Student: I'd like to understand the surface that a small helical binder covers on its target, a DUF2380 domain-containing protein from Acidobacteriota. Here are the two chains we start from.
Target: MRRASVWLVMVCALSGCASDPVPFTDAKAQTLEFIGWEQEIRLTPQQEAVKRAALEALPAACCGDNSAYTCCCPCNLSRSIWGLSQYLVAKQNYSASQVKDKVSEWVAFVNPKGFSGDSCYRGGCPRPFSENGCGGMNPNQVSF
Starting binder: QLLAAALLDDSDAVLVDRLYERYYGYYRRVKKHSGHGGHSSPEFKEFFEMLKEYLEQYPPHIRRYLRRRRRRHDDDDDEFRRFLRQALQ

Backbone model:
């Protein structure tokens, strides 16, 4: 794919080109793709433990009293986070630390302005992404 | 074939567990925040319709496992199981 030596790791002369298996380029298309991964990718118990360790280390995007693993609602943002995590663990063998960092980047990419800490409890789960919501709760009708 | 059957059972068990825990968790949160009429709130109505549509995509054995699953012994779990059974009808 691309890439590129990552300068953090590749300041050294042994520049390996670490490719990013999931570069974030299109929030709408990738939300749909990741929701599909949530539905299709099955994890073993060991793989689920890696997903859990990663996502329990992150707060949920729109409810500060939950982790990204439990989330406060089964919204399409949450599905995209699980789907991305499932892909990274099952198909790319990411560690919990790597999944955590990548999911953090995804959330910031989807909503650069940031979510409020209680949006979920104030109706954010059914609201469209364009209204600072979490894209609805029906995976077949994502509200952008 | 026994090994293949065992692998399918494990991933089915993980799936059923994840689906149950996710929607049980959400049930409790909506109940806490509805404040009004329980299941008549817009959040509960949307949740119920989403569950009906979403769960239809799974094979009958997964839906049967969800209908029969019980991991907790508390009143919220009993209420959620009734709610879930209605969505699976």
């Amino acid at each position: 794919m691309r890439r590129a030596s990552v300068w953090l790791v590749m300041v050294c002369a042994l520049s390996g080109c670490a490719s990013d298996p999931v570069p974030f380029t299109d929030a709408k298309a990738q939300t749909l793709e990741f929701i599909g991964w949530e539905q299709e990718i099955r994890l073993t118990p060991q793989q689920e433990a890696v997903k859990r360790a990663a996502l329990e280390a992150l707060p949920a995007a729109c409810c500060g009293d939950n982790s990204a693993y439990t989330c406060c609602c089964p919204c399409n943002l949450s599905r995209s986070i699980w789907g991305l995590s499932q892909y990274l663990v099952a198909k790319q063998n990411y560690s919990a630390s790597q999944v955590k960092d990548k999911v953090s980047e995804w959330v910031a990419f989807v909503n650069p302005k940031g979510f409020s800490g209680d949006s979920c409890y104030r109706g954010g789960c059914p609201r469209p992404f364009s209204e600072n919501g979490c894209g609805g709760m029906n995976p077949n009708q994502v509200s952008f | 074939q026994l090994l293949a059957a065992a692998l399918l059972d494990d991933s089915d068990a993980v799936l059923v567990d994840r689906l149950y825990e996710r929607y049980y968790g959400y049930y409790r949160r909506v109940k806490k925040h509805s404040g009004h009429g329980g299941h008549s709130s817009p959040e509960f109505k949307e949740f119920f319709e989403m569950l009906k549509e979403y769960l239809e995509q799974y094979p009958p054995h997964i839906r049967r496992y969800l209908r029969r699953r019980r991991r907790r012994h508390d009143d919220d779990d009993d209420e959620f199981r009734r709610f879930l059974r209605q969505a699976l009808q």
What does that surface look like?

Tutor: It combines helices and loops, and it is quite mixed. The target's helices offer acids (Glu38, Glu48), bases (Arg42, Arg52, Arg79) and the broad ring of Trp82. Its loops add Asn66, Thr70, a run of cysteines from Cys71 to Cys73, Pro74, and a stretch from Met137 to Asn140. The binder lays two helices across this. Every structure and every change in binding we discuss is a computer model's prediction; nothing has been measured in a lab.

Student: Take two substitutions together in the binder's first helix: arginine 22 to asparagine and arginine 29 to tyrosine. Would they help or hurt the interaction with the target?

Tutor: Hurt, the model predicts, so the working design stays as it was. Arg22 forms a salt bridge with the target's Glu38, hydrogen-bonds to Ser78 and lies against Pro74 and Trp82; Asn22 keeps only Trp82. Arg29 hydrogen-bonds to Asn66 and to the backbone of Cys71, while Tyr29 turns to Cys120 and Tyr121. Losing two long, charged side chains probably matters, but the pair can't tell us which loss counts more.

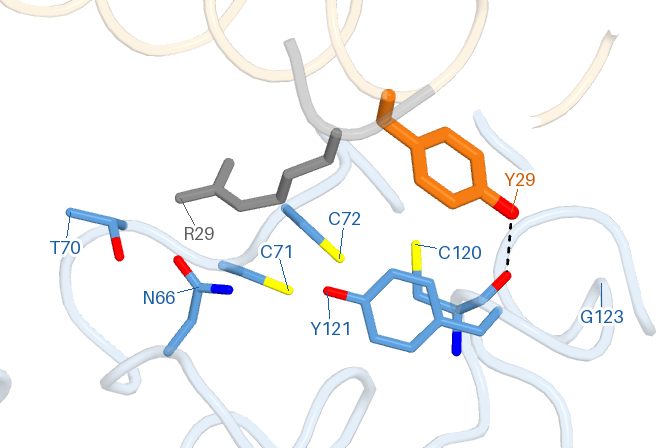
Arginine 29 to tyrosine, with the old side chain in gray, the new one in orange and target residues including Asn66, Cys72 and Tyr121 in blue. These views use one predicted model apiece and draw its polar contacts as dashes; the text goes by what most predictions agree on, which may be fewer bonds.

Student: Now the second helix, phenylalanine 47 to tyrosine. What's your best estimate: does it strengthen, weaken or preserve binding?

Tutor: It weakens it, by the model's estimate, and the working design is unchanged. Neither Phe47 nor Tyr47 holds a steady contact with the target, so the contacts don't explain the drop.

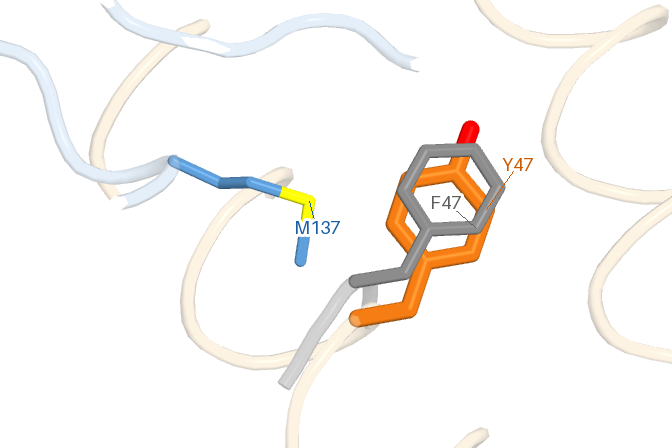
Phenylalanine 47 to tyrosine, shown with the target's Met137.

Student: One helical turn away is Glu46. What's glutamate 46 to threonine likely to do to binding?

Tutor: Likely diminish it, and by a lot, so we keep the working design. Glu46 rests against the target's Met137. With Thr46 the model can't settle on a reliable placement, so there are no new contacts to read. Perhaps the shorter threonine offers Met137 too little to lean on.

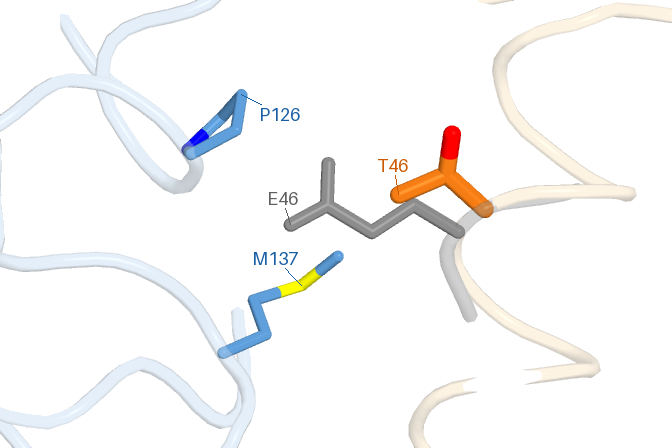
Glutamate 46 to threonine, with the variant laid onto the earlier design's pose near the target's Pro126 and Met137.

Student: Back to position 47, this time phenylalanine 47 to methionine. Would that compromise the binder's hold?

Tutor: Yes, the prediction is a weaker hold, and the working design stands. Again, neither the old nor the new side chain touches the target steadily. The binder's Gln57 even gains packing against the target's Gln39, so the contacts leave this result unexplained too.

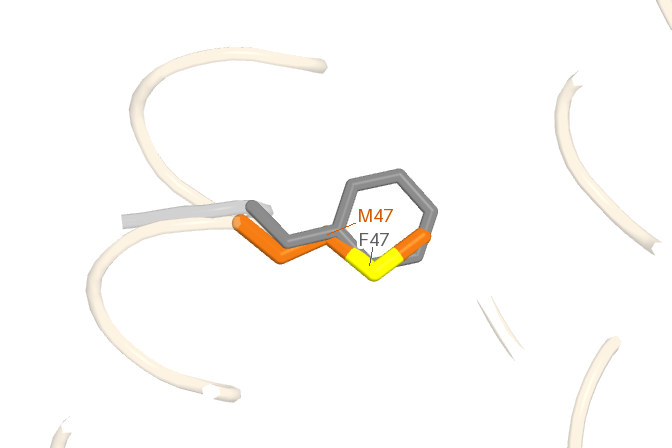
Phenylalanine 47 to methionine, with the old binder laid onto the new pose and no target residue close enough to be drawn.

Student: In the first helix, consider leucine 15 to valine. Does that variant bind less or more avidly than the working design?

Tutor: Far less avidly, as modelled, so Leu15 stays. It packs on the target's Arg42, next to the carbon-rich part of the surface. Val15 leaves the model without a dependable pose. Both residues are greasy, so the likelier problem is valine's smaller size.

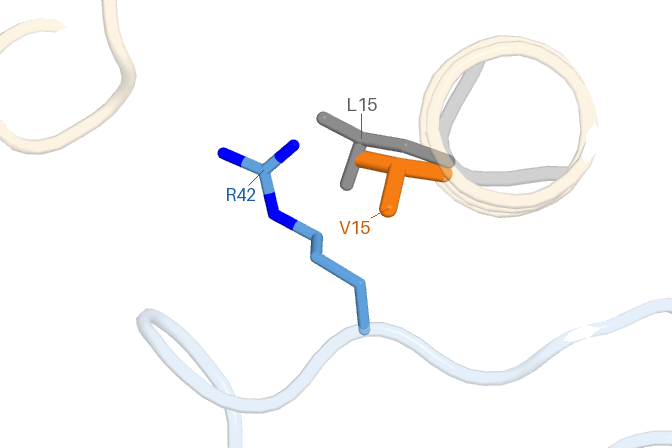
Leucine 15 to valine, beside the target's Arg42.

Student: Near the end of that helix, does histidine 33 to asparagine make the association less stable?

Tutor: No, it is predicted to become more stable, and Asn33 joins the working design. The contacts don't show why. His33 packs on the target's Tyr121, whereas Asn33 only grazes it, and the binder's Arg22 loses its packing on Pro74. On paper the interface looks a little poorer, so the gain is best left unexplained.

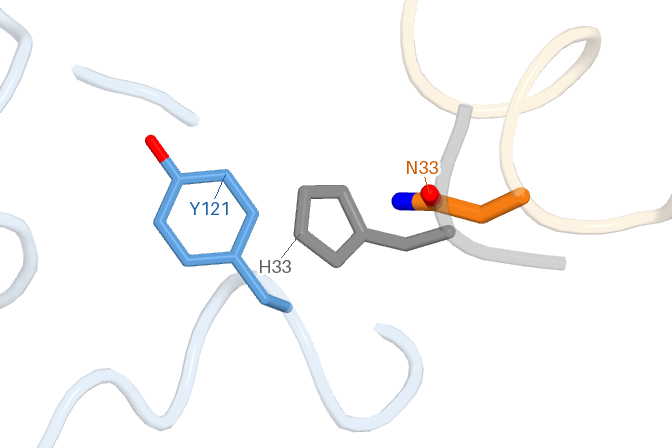
Histidine 33 to asparagine, beside the target's Tyr121.

Student: With Asn33 in place, would arginine 18 to serine help or hurt?

Tutor: Hurt, by the prediction, and the working design holds. Arg18 packs on the target's Glu48 and Trp82 and hydrogen-bonds to Tyr69, though it also sits near the like-charged Arg52. Ser18 keeps only the Trp82 contact. Relief from the neighboring positive charge apparently doesn't repay the loss of a long side chain's reach.

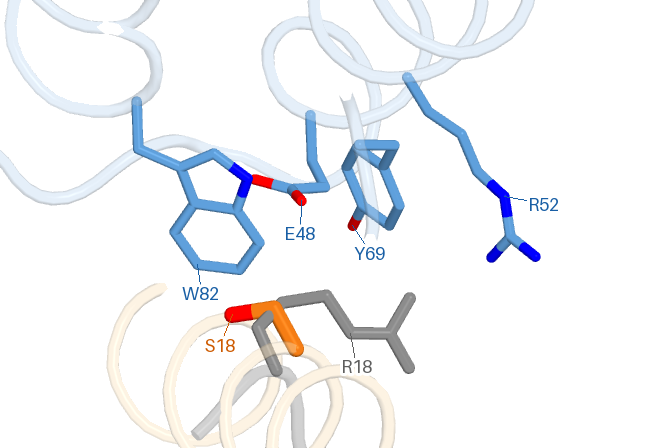
Arginine 18 to serine, near the target's Glu48, Arg52, Tyr69 and Trp82.

Student: Next, the loop after the second helix: tyrosine 58 to phenylalanine. Would you estimate stronger, weaker or unchanged binding?

Tutor: Much weaker, by the model's estimate, so Tyr58 remains. It packs on the target's Gln39, while Phe58 has only a faint brush with Arg42. The substitution removes just a hydroxyl, so that polar group may be what suits this polar patch.

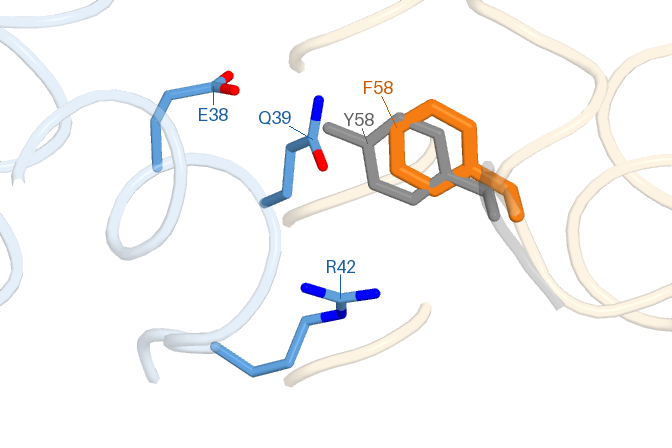
Tyrosine 58 to phenylalanine, near the target's Glu38, Gln39 and Arg42.

Student: What if that same substitution, tyrosine 58 to phenylalanine, comes with arginine 29 to histidine? What's the pair likely to do?

Tutor: Likely diminish binding, so neither is carried forward. Arg29 gives up its hydrogen bonds to Asn66 and the backbone of Cys71, along with its packing on Cys72; His29 packs on Tyr121 instead. Phe58 has no steady target contact, and Gln57 loses a hydrogen bond to Asn140. Histidine is shorter than arginine, which may explain the lost reach, but the two effects can't be separated here.

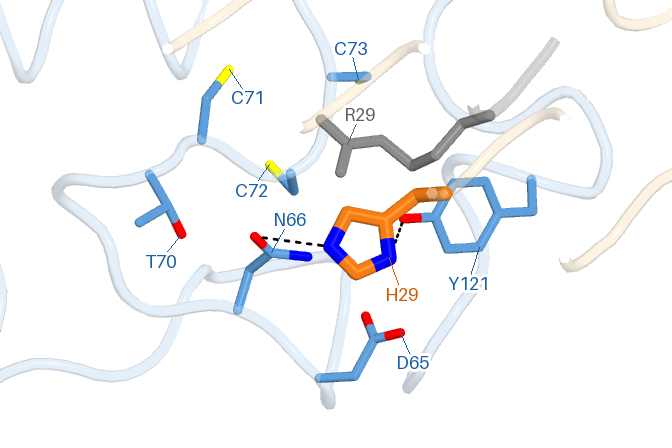
Arginine 29 to histidine, near the target's Asn66, Cys72 and Tyr121.

Student: Another pair in the first helix: leucine 19 to histidine with arginine 22 to lysine. Would they compromise the hold?

Tutor: Yes, severely, according to the prediction, and the working design stays put. Leu19 has no steady target contact, while Arg22 hydrogen-bonds to Ser78 and packs on Trp82, close to the like-charged Arg79. The pair leaves no trustworthy pose, so there is nothing to compare and no way yet to say which substitution is responsible.

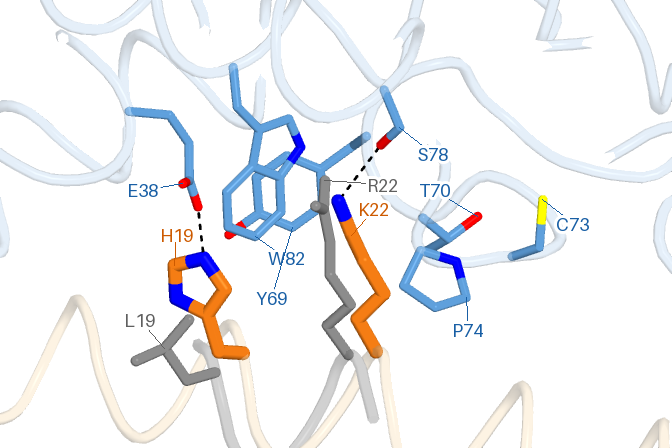
Leucine 19 to histidine and arginine 22 to lysine, near the target's Glu38, Ser78 and Trp82.

Student: Then try arginine 22 to lysine with a different partner, leucine 15 to phenylalanine. Less or more avid than the working design?

Tutor: More avid, the model predicts, so Phe15 and Lys22 both enter the working design. Phe15 keeps Leu15's packing on Arg42 and adds Trp82. Lys22 retains the Ser78 hydrogen bond and Trp82 packing, and adds Thr70. The binder's Tyr26 also gains contacts with Thr70 and Cys72, while Tyr23 loses a hydrogen bond to Arg79. A larger aromatic ring facing Trp82 is a plausible benefit, but the two substitutions arrived together and share the credit.

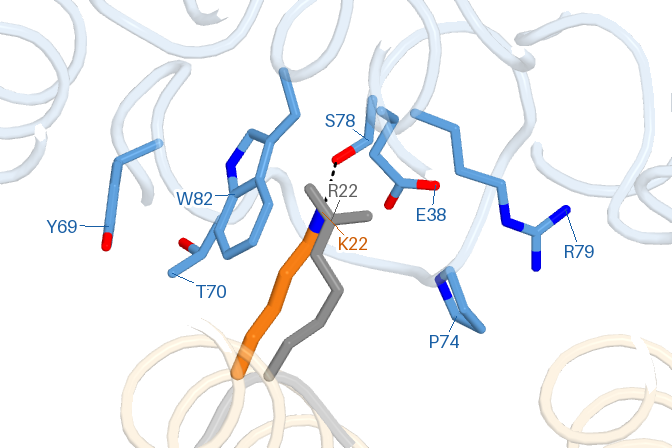
Arginine 22 to lysine, near the target's Thr70, Ser78, Arg79 and Trp82.

Student: On this new working design, does leucine 19 to histidine alone make the association less stable?

Tutor: Yes, much less stable in the prediction, so Leu19 is kept. It's an instructive case, because His19 gains a hydrogen bond to Glu38 and packs on Glu38 and Trp82, which Leu19 only skims. Elsewhere, Phe15 loses Trp82, Tyr26 loses its packing on Thr70, and Tyr58 loses its hydrogen bond to Glu38. A polar ring in place of a greasy side chain may cost more than its new contacts return.

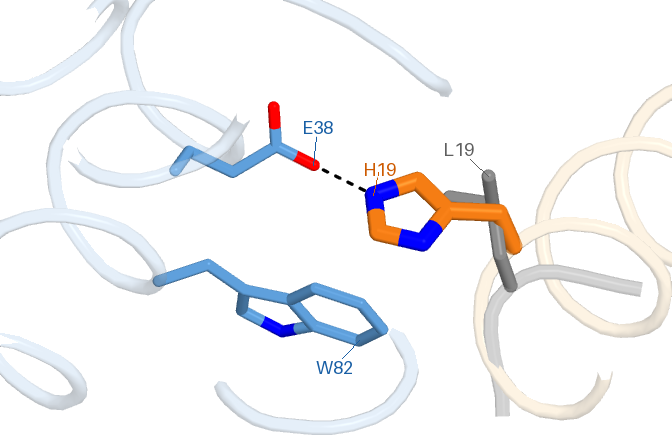
Leucine 19 to histidine, near the target's Glu38 and Trp82.

Student: Would glycine 25 to alanine, also in the first helix, help or hurt?

Tutor: Hurt badly, by the model's reckoning, so the glycine stays. Neither residue touches the target steadily. The change shows up next door, where Tyr26 loses hydrogen bonds to the backbone of Thr70 and Cys73 and its packing on Thr70. Alanine's small extra bulk may be enough to disturb that neighbor.

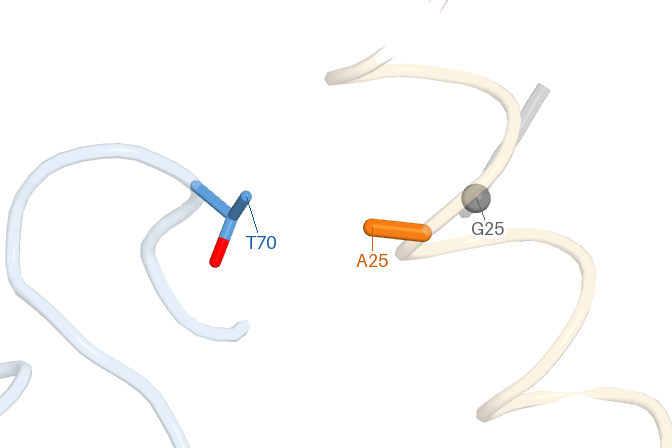
Glycine 25 to alanine, near the target's Thr70.

Student: May we revisit tyrosine 58 to phenylalanine, now on the current working design? Stronger, weaker or the same?

Tutor: Weaker, by the model's estimate, and Tyr58 stays. Here Tyr58 hydrogen-bonds to Glu38 and packs on Gln39; Phe58 keeps the packing but, without a hydroxyl, not the hydrogen bond. Phe15 also loses Trp82, and Tyr26 loses its contacts with Thr70.

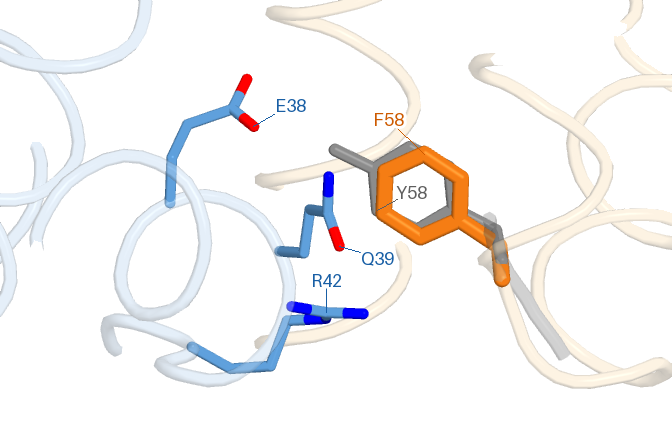
Tyrosine 58 to phenylalanine in the current working design, near the target's Glu38, Gln39 and Arg42.

Student: What's arginine 29 to alanine likely to do to binding?

Tutor: Likely diminish it greatly, so Arg29 is retained. It hydrogen-bonds to Asn66 and the backbone of Cys72, and packs on Cys72 and Tyr121. Ala29 yields no pose the model trusts. Its tiny, uncharged side chain can't replace that reach, which is probably the trouble.

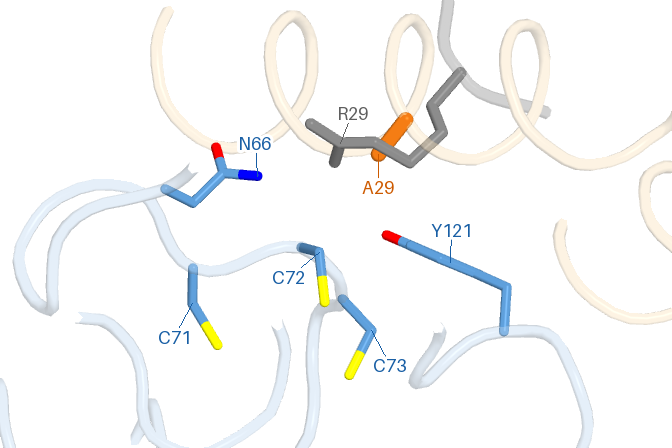
Arginine 29 to alanine, near the target's Asn66, Cys72 and Tyr121.

Student: In the second helix, would methionine 50 to glycine compromise the hold?

Tutor: Yes, heavily, as predicted, and the working design is unchanged. Met50 packs on Pro74 and Met137. Gly50 has no side chain to do so and leaves only glancing contacts. Glu46 and Glu53 pick up packing on Pro126 and Asn138, but that evidently doesn't make up for the missing greasy bulk.

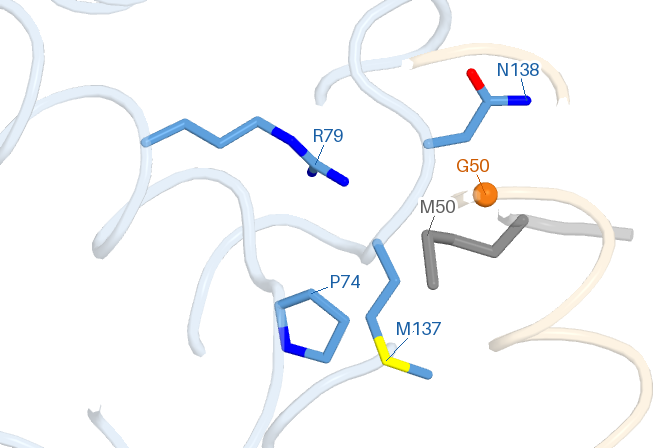
Methionine 50 to glycine, near the target's Pro74, Arg79, Met137 and Asn138.

Student: And arginine 29 to threonine: less or more avid than the working design?

Tutor: Far less avid, in the model's view, so the arginine stays. Thr29 loses both hydrogen bonds and merely skims Cys72 and Tyr121. It is polar, but short and uncharged, so polarity alone seems insufficient here.

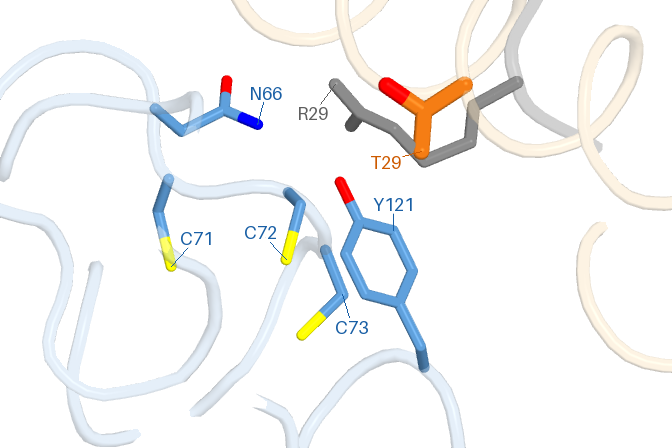
Arginine 29 to threonine, near the target's Asn66, Cys72 and Tyr121.

Student: Does tyrosine 54 to phenylalanine, in the second helix, make the association less stable?

Tutor: Yes, much less stable, by the prediction, so Tyr54 is kept. It hydrogen-bonds to Glu38 and packs on Glu38, Arg79 and Pro139. Phe54 still packs on Arg79 and Pro139 but loses Glu38 entirely. The missing hydroxyl is the likely reason.

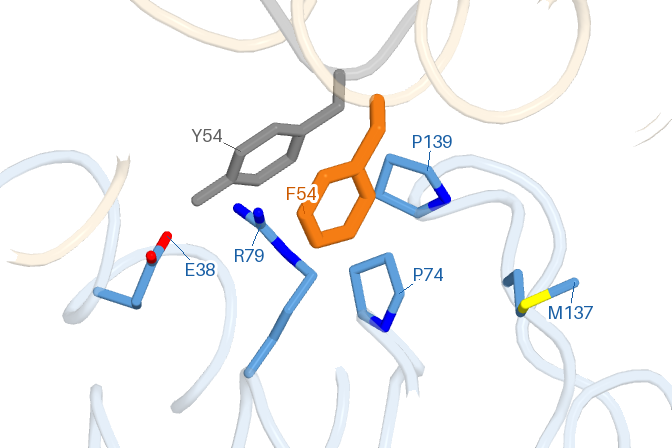
Tyrosine 54 to phenylalanine, near the target's Glu38, Arg79 and Pro139.

Student: So which design comes out on top?

Tutor: The one carrying Phe15, Lys22 and Asn33, which is predicted to bind far better than the starting binder. Whether it really binds is unknown.
Final binder: QLLAAALLDDSDAVFVDRLYEKYYGYYRRVKKNSGHGGHSSPEFKEFFEMLKEYLEQYPPHIRRYLRRRRRRHDDDDDEFRRFLRQALQ

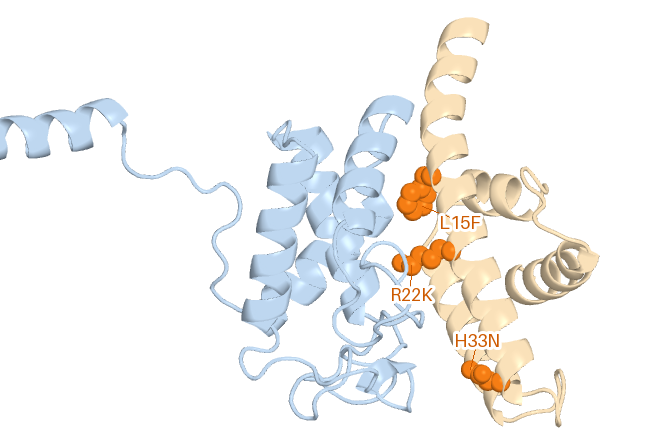
The whole final complex, with the target in pale blue, the binder in pale orange and the side chains that differ from the start as orange spheres.

Student: What, then, does this target want from a binder?

Tutor: The predictions favor a long, basic side chain at 29, reaching Asn66 and the cysteine loop; tyrosine, histidine, alanine and threonine all fare worse there, though the first two were tried only in pairs. Arginine also looks best at 18. Position 22 accepts lysine alongside Phe15, while asparagine appeared only in a losing pair.

Greasy bulk matters at 15, near Arg42 and Trp82: valine is too small, and phenylalanine does well in company with Lys22. Met50 fills a similar role against Pro74 and Met137. Tyrosines at 54 and 58 should keep their hydroxyls near Glu38 and Gln39.

Some positions matter without an obvious contact. Leu19 and Gly25 are best left alone, and so is Phe47, where both tyrosine and methionine lose for reasons the contacts don't reveal. Glu46 is favored over threonine, and Asn33 over histidine, the latter also unexplained.

What should be avoided is trimming side chains that reach the target, stripping hydroxyls that face its polar patch, or trusting one new hydrogen bond to pay for disturbed neighbors.